Editing an antibody Fv against a Gfa-like protein

The starting design is an antibody Fv, a paired heavy-chain and light-chain variable domain, set against strands and neighbouring loops of a Gfa-like protein from Pseudahrensia aquimaris. All structures and outcomes here are a model's computed estimates, and none is measured. Residues are numbered sequentially along each chain.

Target: MVKTGSCLCGAVKYETRGQLRPVVACHCNQCRKLTGHHMAATASLLKDFAITKDEGLKWYASSDSAKRGFCGNCGAQMFWQHNDAPHISITAGTLDDDRDIGFWGHIFCADKGHYYDIPDDQIQCNEKPADYPALKE

Starting design: VH: EVKLVESGGGLGQPGGSLRLSCATSGFKFSLFHMNWARQPPGKALEWLGFIMSKLGGDTTEYSASVKGRFTISRDNSQGILYLQMNTLRAEDSATYYCAREGLFVMAYWGQGTSVTVSS VL: DVLMTQTPLSLPVSLGDQASISCRFSQSLPDYFNEDFLEWYLQKSGQSPKLLIYKFSERFSGVPDRFSGSGSGTDFTLKISRVEAEDLGVYYCFQNLYSSNTFGGGTKLEIK

Structure prediction before any mutation:
């Protein structure tokens, strides 16, 4: 039930317990510029989330309503958080063991890069859809 | 070494207020969820509530027995956890403990501070 | 509210005995935690509580292997295979479910 994760260099580490949201791949312009492709993220409720090492952790206010956590030493993009939300998004590639986490689909595909295709059997939304797989409190 | 030291206990009056502090050292306080518990003399332990780490803001959870009367807060720059106890009752007489979470469990406890509410 | 019943309230033993302490719940608990919500604590006379077992069966760092936890559903047990003098004190089960966090009533393990 407890899952662990880190940035590449280990200067930022975290733990989660309980449910994780299925992975959602975000193709918006911010996510593309920050990662070089898209941002595939799971999410946890903040009460089920703990940063255990923050020596490298930096925050960037990416809009008036959201911030992004990254490692200032190795550059890993790690977190996205809407202000005052009870949950935090976690880049799926930073998990130490991702075998139990499902994939939901793709959002903000209106901004998707042109150099690749998404398989037809995966959910593809131009914006954030009404049936977004929200975490239960 | 992880260290937690409660203070601010003493004699209170029914209907009055007291504020307890939990001074911490040996760890980066802001990263951790923190808890309060109490133990009336000769009775079982009772969990009171917790407050999330700095990332969770001022978000708190309380037991039904103290919700609305007690407020948990934290000073992340000084590494101090607080319990504001309002509308004191005789049944609030107890030793009060703070505890730090590790792996989402109360792994480290302070030594406690005693509160007596005169009837 | 979930009622926790911890038995016995007092458990007199001789050193070297096996001891068994029960924690029982009045209703089923959330499935997505499985049994990971249950913890056991020991409080020795005049001391603060110490964590022994979490996730119903996992020993915390430094806890001797004579302590074991088991259970499922609504029934959980702490066993001590051979009681030693340092094991005496009051044992509490604990439900770790946020605002429903609750200690059991306690079991005093003492010399008969």
């Amino acid at each position: 039930m407890v899952k662990t994760g880190s940035c590449l260099c280990g200067a930022v580490k975290y733990e989660t317990r309980g449910q994780l949201r299925p992975v959602v791949a975000c193709h918006c312009n911010q996510c593309r510029k920050l990662t070089g492709h898209h941002m595939a993220a799971t999410a946890s409720l903040l009460k089920d989330f703990a940063i255990t090492k923050d020596e490298g952790l930096k925050w960037y206010a990416s809009s008036d309503s959201a911030k992004r956590g990254f490692c200032g030493n190795c550059g890993a993009q790690m977190f996205w958080q809407h202000n005052d939300a009870p949950h935090i998004s976690i880049t799926a590639g930073t998990l130490d063991d991702d075998r139990d986490i499902g994939f939901w689909g793709h959002i903000f595909c209106a901004d998707k890069g042109h150099y690749y295709d998404i398989p037809d059997d995966q959910i593809q939304c131009n914006e954030k859809p009404a049936d977004y797989p929200a975490l239960k409190e | 070494e992880v260290k937690l030291v409660e203070s601010g206990g003493g004699l209170g009056q029914p209907g009055g207020s007291l504020r307890l502090s939990c001074a911490t050292s040996g760890f980066k306080f802001s990263l951790f969820h923190m808890n309060w518990a109490r133990q009336p003399p000769g009775k079982a332990l009772e969990w009171l509530g917790f407050i999330m780490s700095k990332l969770g803001g001022d978000t708190t959870e309380y037991s039904a027995s103290v919700k609305g009367r007690f407020t948990i807060s934290r000073d992340n720059s000084q590494g101090i956890l607080y319990l504001q106890m309002n509308t004191l009752r005789a049944e609030d007489s107890a030793t009060y403990y703070c505890a730090r979470e590790g792996l989402f469990v109360m792994a480290y406890w302070g030594q406690g501070t005693s509160v007596t509410v005169s009837s | 509210d979930v009622l926790m019943t911890q038995t016995p309230l007092s458990l007199p033993v001789s050193l070297g005995d096996q001891a068994s302490i029960s924690c029982r719940f009045s209703q089923s608990l959330p499935d997505y935690f499985n049994e990971d919500f249950l913890e056991w604590y020991l409080q020795k006379s005049g001391q603060s509580p110490k964590l022994l077992i979490y996730k119903f069966s996992e020993r915390f760092s430094g806890v001797p292997d004579r302590f074991s936890g088991s259970g499922s559903g609504t029934d959980f047990t702490l066993k001590i295979s051979r009681v030693e003098a340092e094991d005496l004190g009051v044992y509490y089960c604990f439900q770790n479910l946020y605002s429903s966090n609750t200690f059991g009533g306690g079991t005093k393990l003492e010399i008969k």

Heavy-chain F104, in CDR-H3, lies across target E15–R17 and D48–A50. In CDR-H1, K28 forms a salt bridge with target D54, L31 rests on target I51 and D54, and H33 hydrogen-bonds to the target's F49 backbone. CDR-H2 residues M52 and L55 cover the area around target L46. Light-chain K55 touches target V2, while light-chain Y98 hydrogen-bonds to target R17 and D48. Each round edits the parent, the best design so far.

1. What happens with heavy-chain M52L and G56A in CDR-H2 and G102Q in CDR-H3? The design ranks far better and becomes the parent. L52 keeps methionine's contact with target K47 but leaves L46, where A56 now sits more firmly than glycine did. Q102 grazes target E15. Heavy-chain L103 also gains E15, and light-chain Y32 gains target G18 and D48, although heavy-chain F104 loses target A50 and light-chain Y98 loses its bond to R17. Replacing two glycines may steady the loops, but no edit can be credited alone.

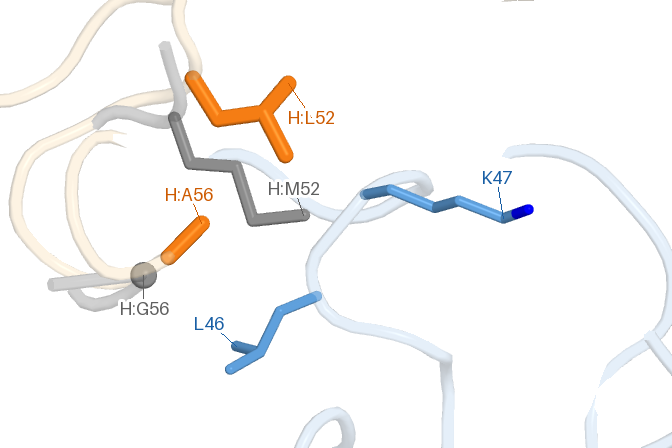
Heavy-chain M52L and G56A beside target L46 and K47, with old side chains gray, new ones orange and target residues blue. Each close-up shows one of several predicted models, with close polar atoms joined by dashes; the discussion ignores those that don't recur across predictions.

2. How do heavy-chain F32I, L52P and F104Y fare? They rank far worse, and the model finds no reliable pose. In the parent, F32 in CDR-H1 brushes target T52, L52 meets K47, and F104 spans five target residues. Proline could distort CDR-H2, and tyrosine's hydroxyl might not fit at the centre of the interface.

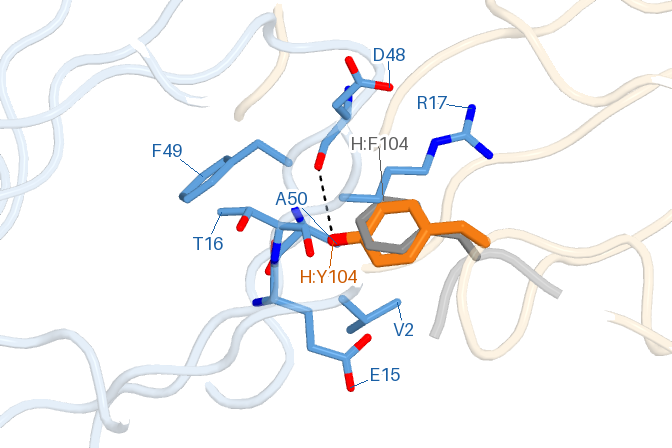
Heavy-chain F104Y with target E15–R17 and D48–A50.

3. And heavy-chain L31V and F104M with light-chain K55R? Predicted binding is much weaker, with no dependable placement. Valine shortens the side chain lying on target I51 and D54, and methionine replaces a broad, rigid ring with a flexible chain. These seem likelier causes than the CDR-L2 edit, since K55 only skims target V2 in the parent.

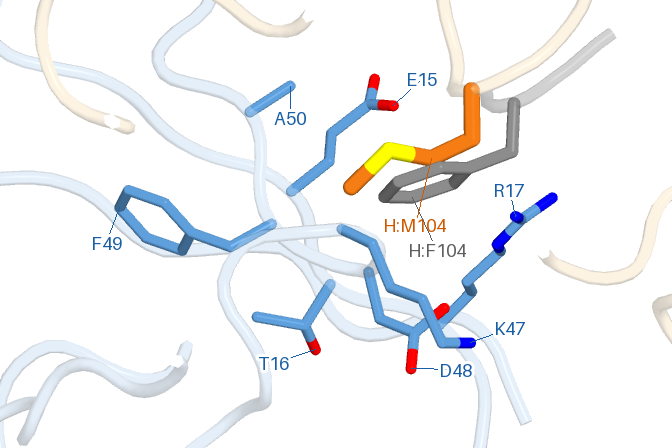
Heavy-chain F104M with target E15–R17 and K47–A50.

4. What follows from heavy-chain L103N with light-chain D36K and Y98K? Predicted binding is about unchanged, so the parent stays. N103 hydrogen-bonds to target E15, where leucine both packed and bonded through its backbone. K36, in CDR-L1, loses the bond to the target's M1 backbone, and K98, in CDR-L3, gives up target R17, K47 and D48. The pose shifts, and light-chain F37 and N96 pick up R17 as F33 leaves it, which may offset the losses.

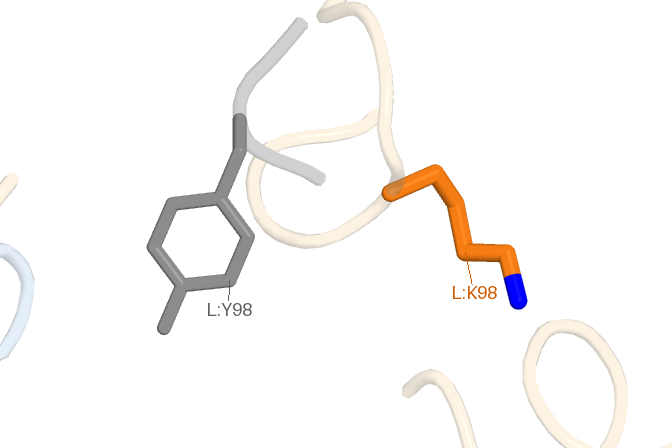
Light-chain Y98K, with the old binder laid onto the new pose and no target residue near enough to draw.

5. Where do heavy-chain K28E and L103I leave the design? It ranks far worse and cannot be placed with confidence. Glutamate puts a negative charge where lysine paired with target D54, so repulsion is plausible. Isoleucine, branching close to the backbone, might also disturb the hold of position 103 on target E15.

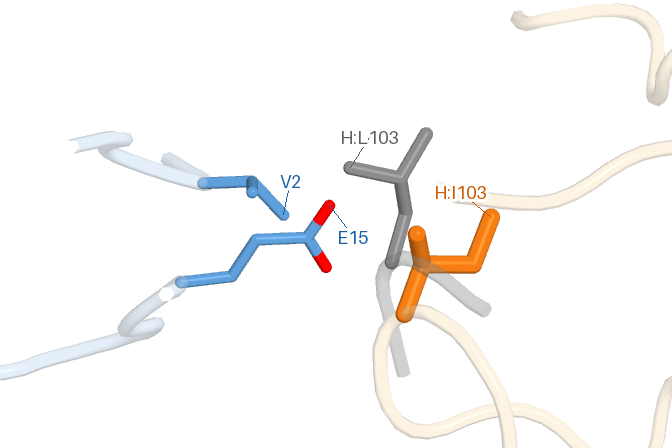
Heavy-chain L103I with target V2 and E15.

6. What about heavy-chain K28D, L55I and A56R? Predicted binding is sharply reduced, and no convincing pose emerges. Again an acid replaces the partner of target D54. Isoleucine also reshapes a side chain that lay on target L46, F49, I51 and W59, and arginine brings bulk and charge to alanine's spot against L46. Any of these could be responsible.

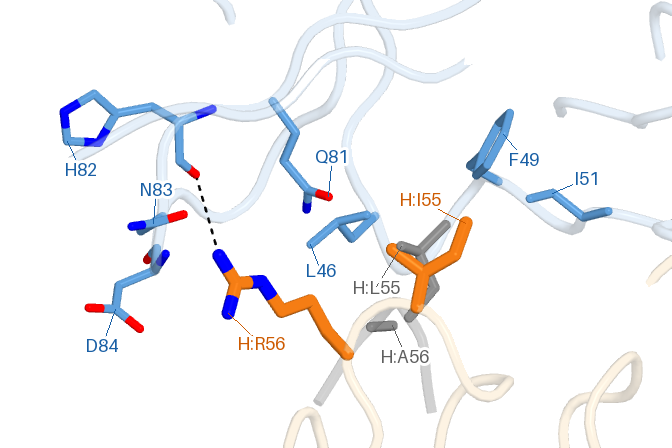
Heavy-chain L55I and A56R near target L46, F49, I51 and Q81–D84.

7. How does heavy-chain L31G do with light-chain Y32F and F33S? The set ranks far worse, leaving the pose uncertain. Glycine removes the side chain covering target I51 and D54. In CDR-L1, phenylalanine lacks the hydroxyl that presumably bonded to target D48, and serine lacks the ring that lay on R17 and G18. Both chains may thus lose their footing together.

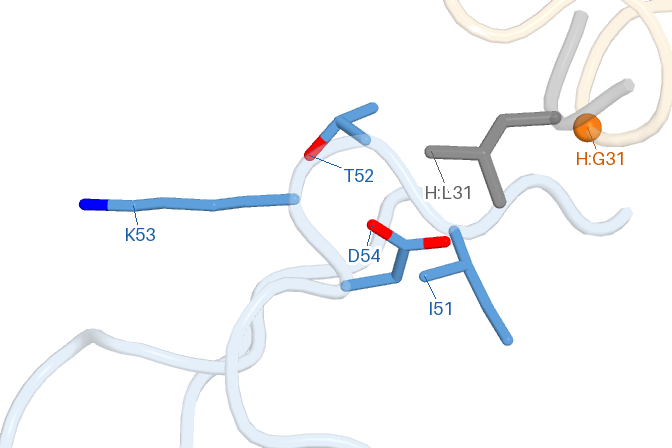
Heavy-chain L31G with target I51–D54.

8. What comes of heavy-chain F29L and light-chain N34D? Predicted binding is improved, and both edits pass into the new parent. Neither position, in CDR-H1 and CDR-L1 respectively, touches the target steadily before or after, and light-chain Y32 loses its contact with target G18. The contacts do not explain the gain; an effect on loop shape is one possibility.

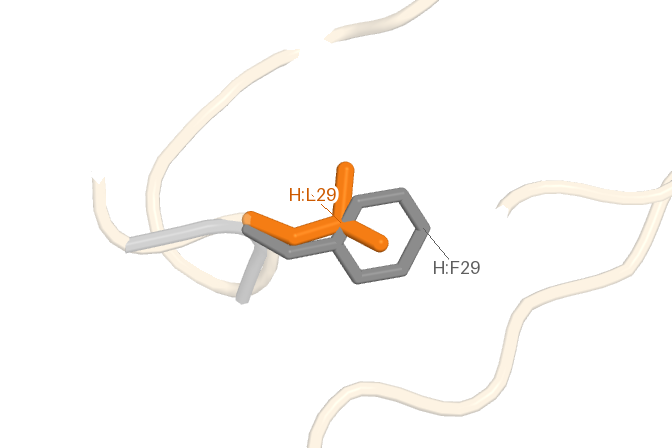
Heavy-chain F29L, with no target residue near enough to draw.

9. How do heavy-chain S53N and V105A combine with light-chain N101F? The design ranks far worse. None of these positions had a steady contact, and only N53, in CDR-H2, gains one, a hydrogen bond to the target's F49 backbone. Light-chain D36 settles against target M1, but heavy-chain L55 loses target I51, and light-chain F33 and N96 lose R17. The edits in CDR-H3 and CDR-L3 may unsettle neighbouring loops.

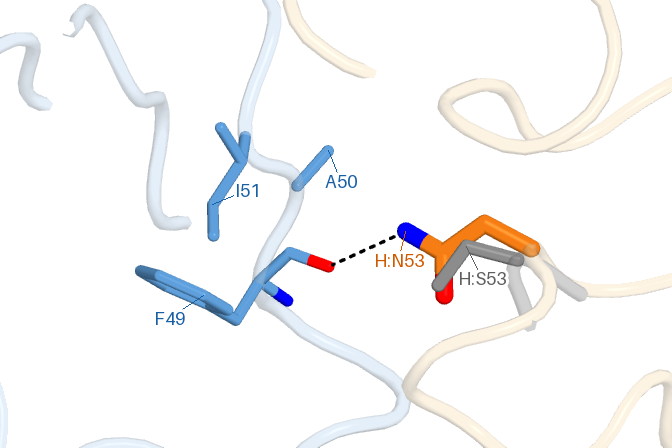
Heavy-chain S53N with target F49, A50 and I51.

10. What do light-chain F33L, L97E and Y98F bring? Predicted binding is weaker. L33 loses target R17 and G18, while F98 loses R17, K47 and the hydrogen bond to D48. Position 97, in CDR-L3, has no steady contact either way. Light-chain N96 also releases R17, so a looser light-chain grip is the likely cost.

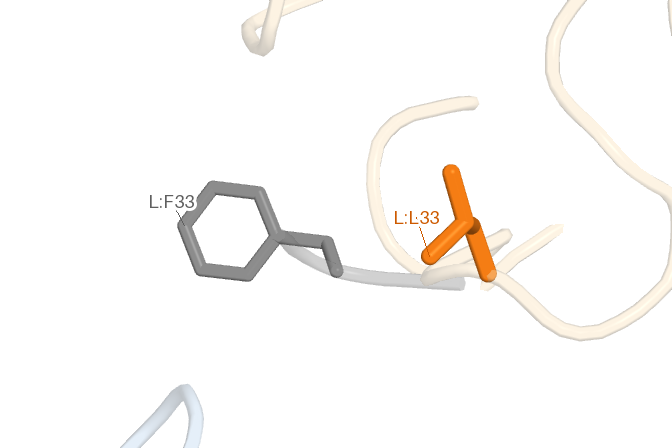
Light-chain F33L, with the old binder laid onto the new pose and no target residue within drawing range.

11. And heavy-chain S30R with light-chain F33L and F37L? This version ranks worse. R30, in CDR-H1, makes a new salt bridge with target D54, while heavy-chain K28 stops packing there and gains a bridge to target E55. L33 keeps target R17 and G18 this time, and position 37 remains without steady contact. Light-chain D36 and Y98 lose their bonds to target M1 and D48, which may outweigh the added charge pairs.

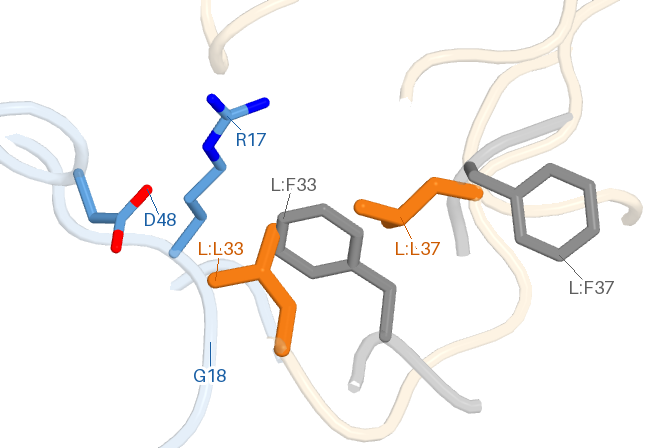
Light-chain F33L and F37L with target R17, G18 and D48.

12. What results from light-chain Y32T and Y98F? Predicted binding is reduced. Both tyrosines hydrogen-bonded to target D48, and neither replacement holds a steady contact. Light-chain F33 and N96 also come away from target R17. Threonine is probably too short to reach and phenylalanine has no hydroxyl, suggesting that the bonds to D48 help seat the light chain in this pose.

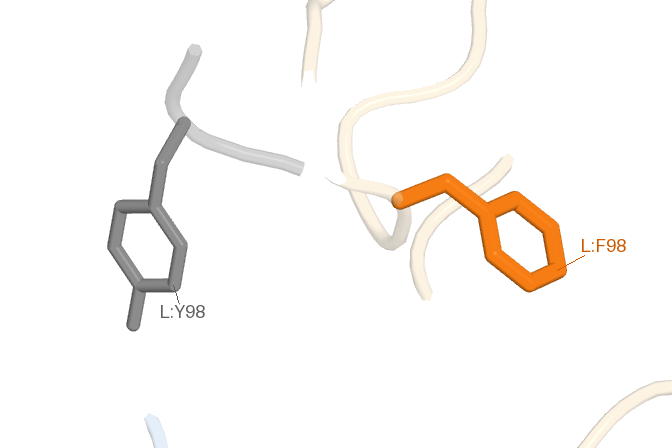
Light-chain Y98F, with the old binder laid onto the new pose and no target residue close enough to show.

13. How do heavy-chain L31Y and F104M fare with light-chain Y98N? They rank far worse, and no trustworthy pose is found. Tyrosine may crowd leucine's place against target I51, K53 and D54. The other edits remove two rings that flank target R17 and D48, probably costing considerable packing.

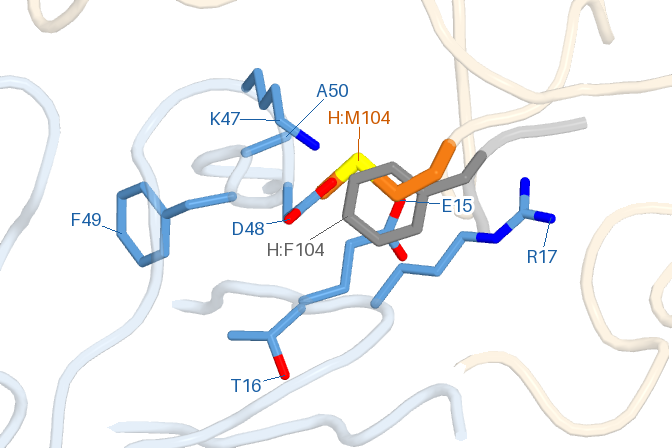
Heavy-chain F104M with target E15–R17 and K47–A50.

14. What happens when heavy-chain S53N is paired with light-chain F37L? Predicted binding is weaker. N53 again bonds to the target's F49 backbone, and position 37, in CDR-L1, has no steady contact with either side chain. No contact is lost, so the interface offers no clear explanation.

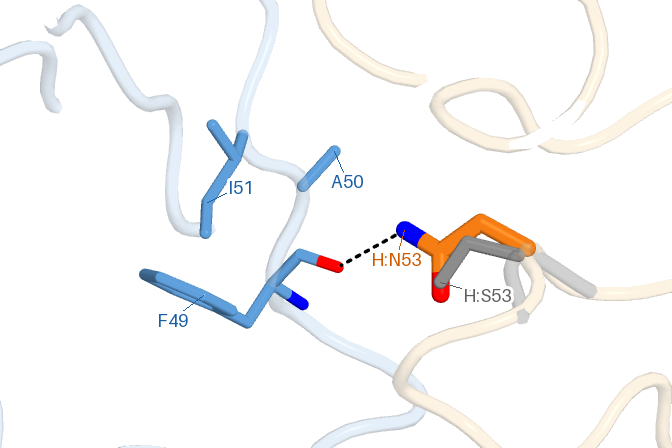
Heavy-chain S53N beside target F49, A50 and I51.

15. And heavy-chain S53N with light-chain P30G? The pair ranks worse. The bond to target F49 returns, but heavy-chain L31 loses target I51. Position 30 has no steady contact before or after, though glycine could loosen CDR-L1. Asparagine's bond may not repay the cost of burying a polar group, but S53N is never tried alone.

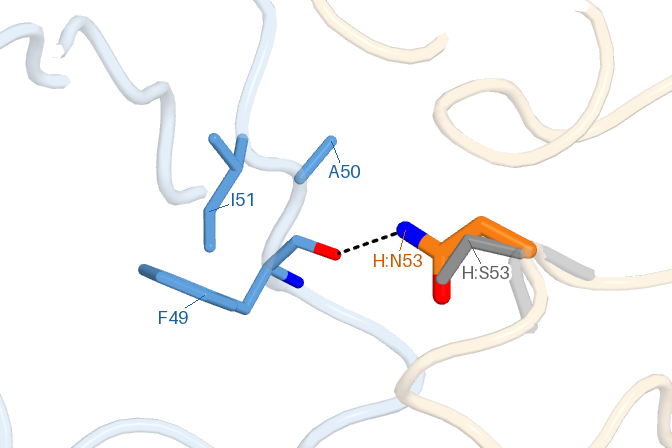
Heavy-chain S53N near target F49, A50 and I51.

The best design is the one from round 8, carrying heavy-chain F29L, M52L, G56A and G102Q and light-chain N34D. It ranks far better than the start, and its interface is predicted with confidence.

Final design: VH: EVKLVESGGGLGQPGGSLRLSCATSGFKLSLFHMNWARQPPGKALEWLGFILSKLAGDTTEYSASVKGRFTISRDNSQGILYLQMNTLRAEDSATYYCAREQLFVMAYWGQGTSVTVSS VL: DVLMTQTPLSLPVSLGDQASISCRFSQSLPDYFDEDFLEWYLQKSGQSPKLLIYKFSERFSGVPDRFSGSGSGTDFTLKISRVEAEDLGVYYCFQNLYSSNTFGGGTKLEIK

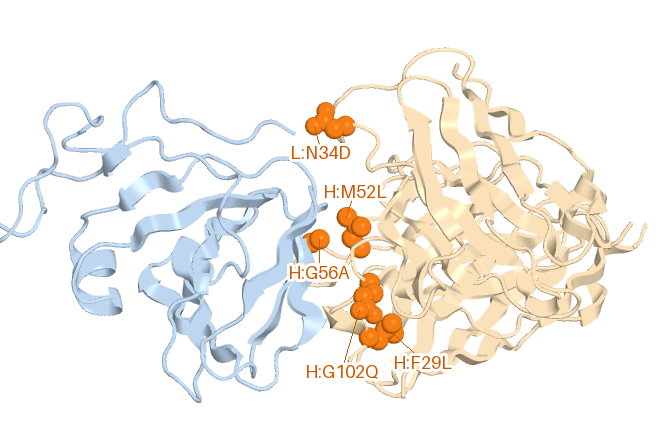
The whole final complex, with the target pale blue, the binder pale orange and side chains that differ from the start as orange spheres.

What does this target want from a binder? The predictions favor a heavy chain with phenylalanine at 104, lying across target E15–R17, D48 and F49, and leucine at 103 against E15. They favor leucines at 31, 52 and 55 and a small alanine at 56, covering the stretch from target L46 to D54. Lysine at 28 pairs with D54, and histidine at 33 bonds to the F49 backbone.

On the light chain, they favor tyrosines at 32 and 98 for target D48, with F33 and N96 holding R17 and D36 bonding to M1, although a shifted pose does about as well without Y98 and D36.

The predictions discourage acids at heavy-chain 28, replacements for heavy-chain L31 or F104, heavy-chain S53N and light-chain Y98F, with the caveat that each appears only alongside other edits. An added hydrogen bond or salt bridge does not by itself promise stronger predicted binding.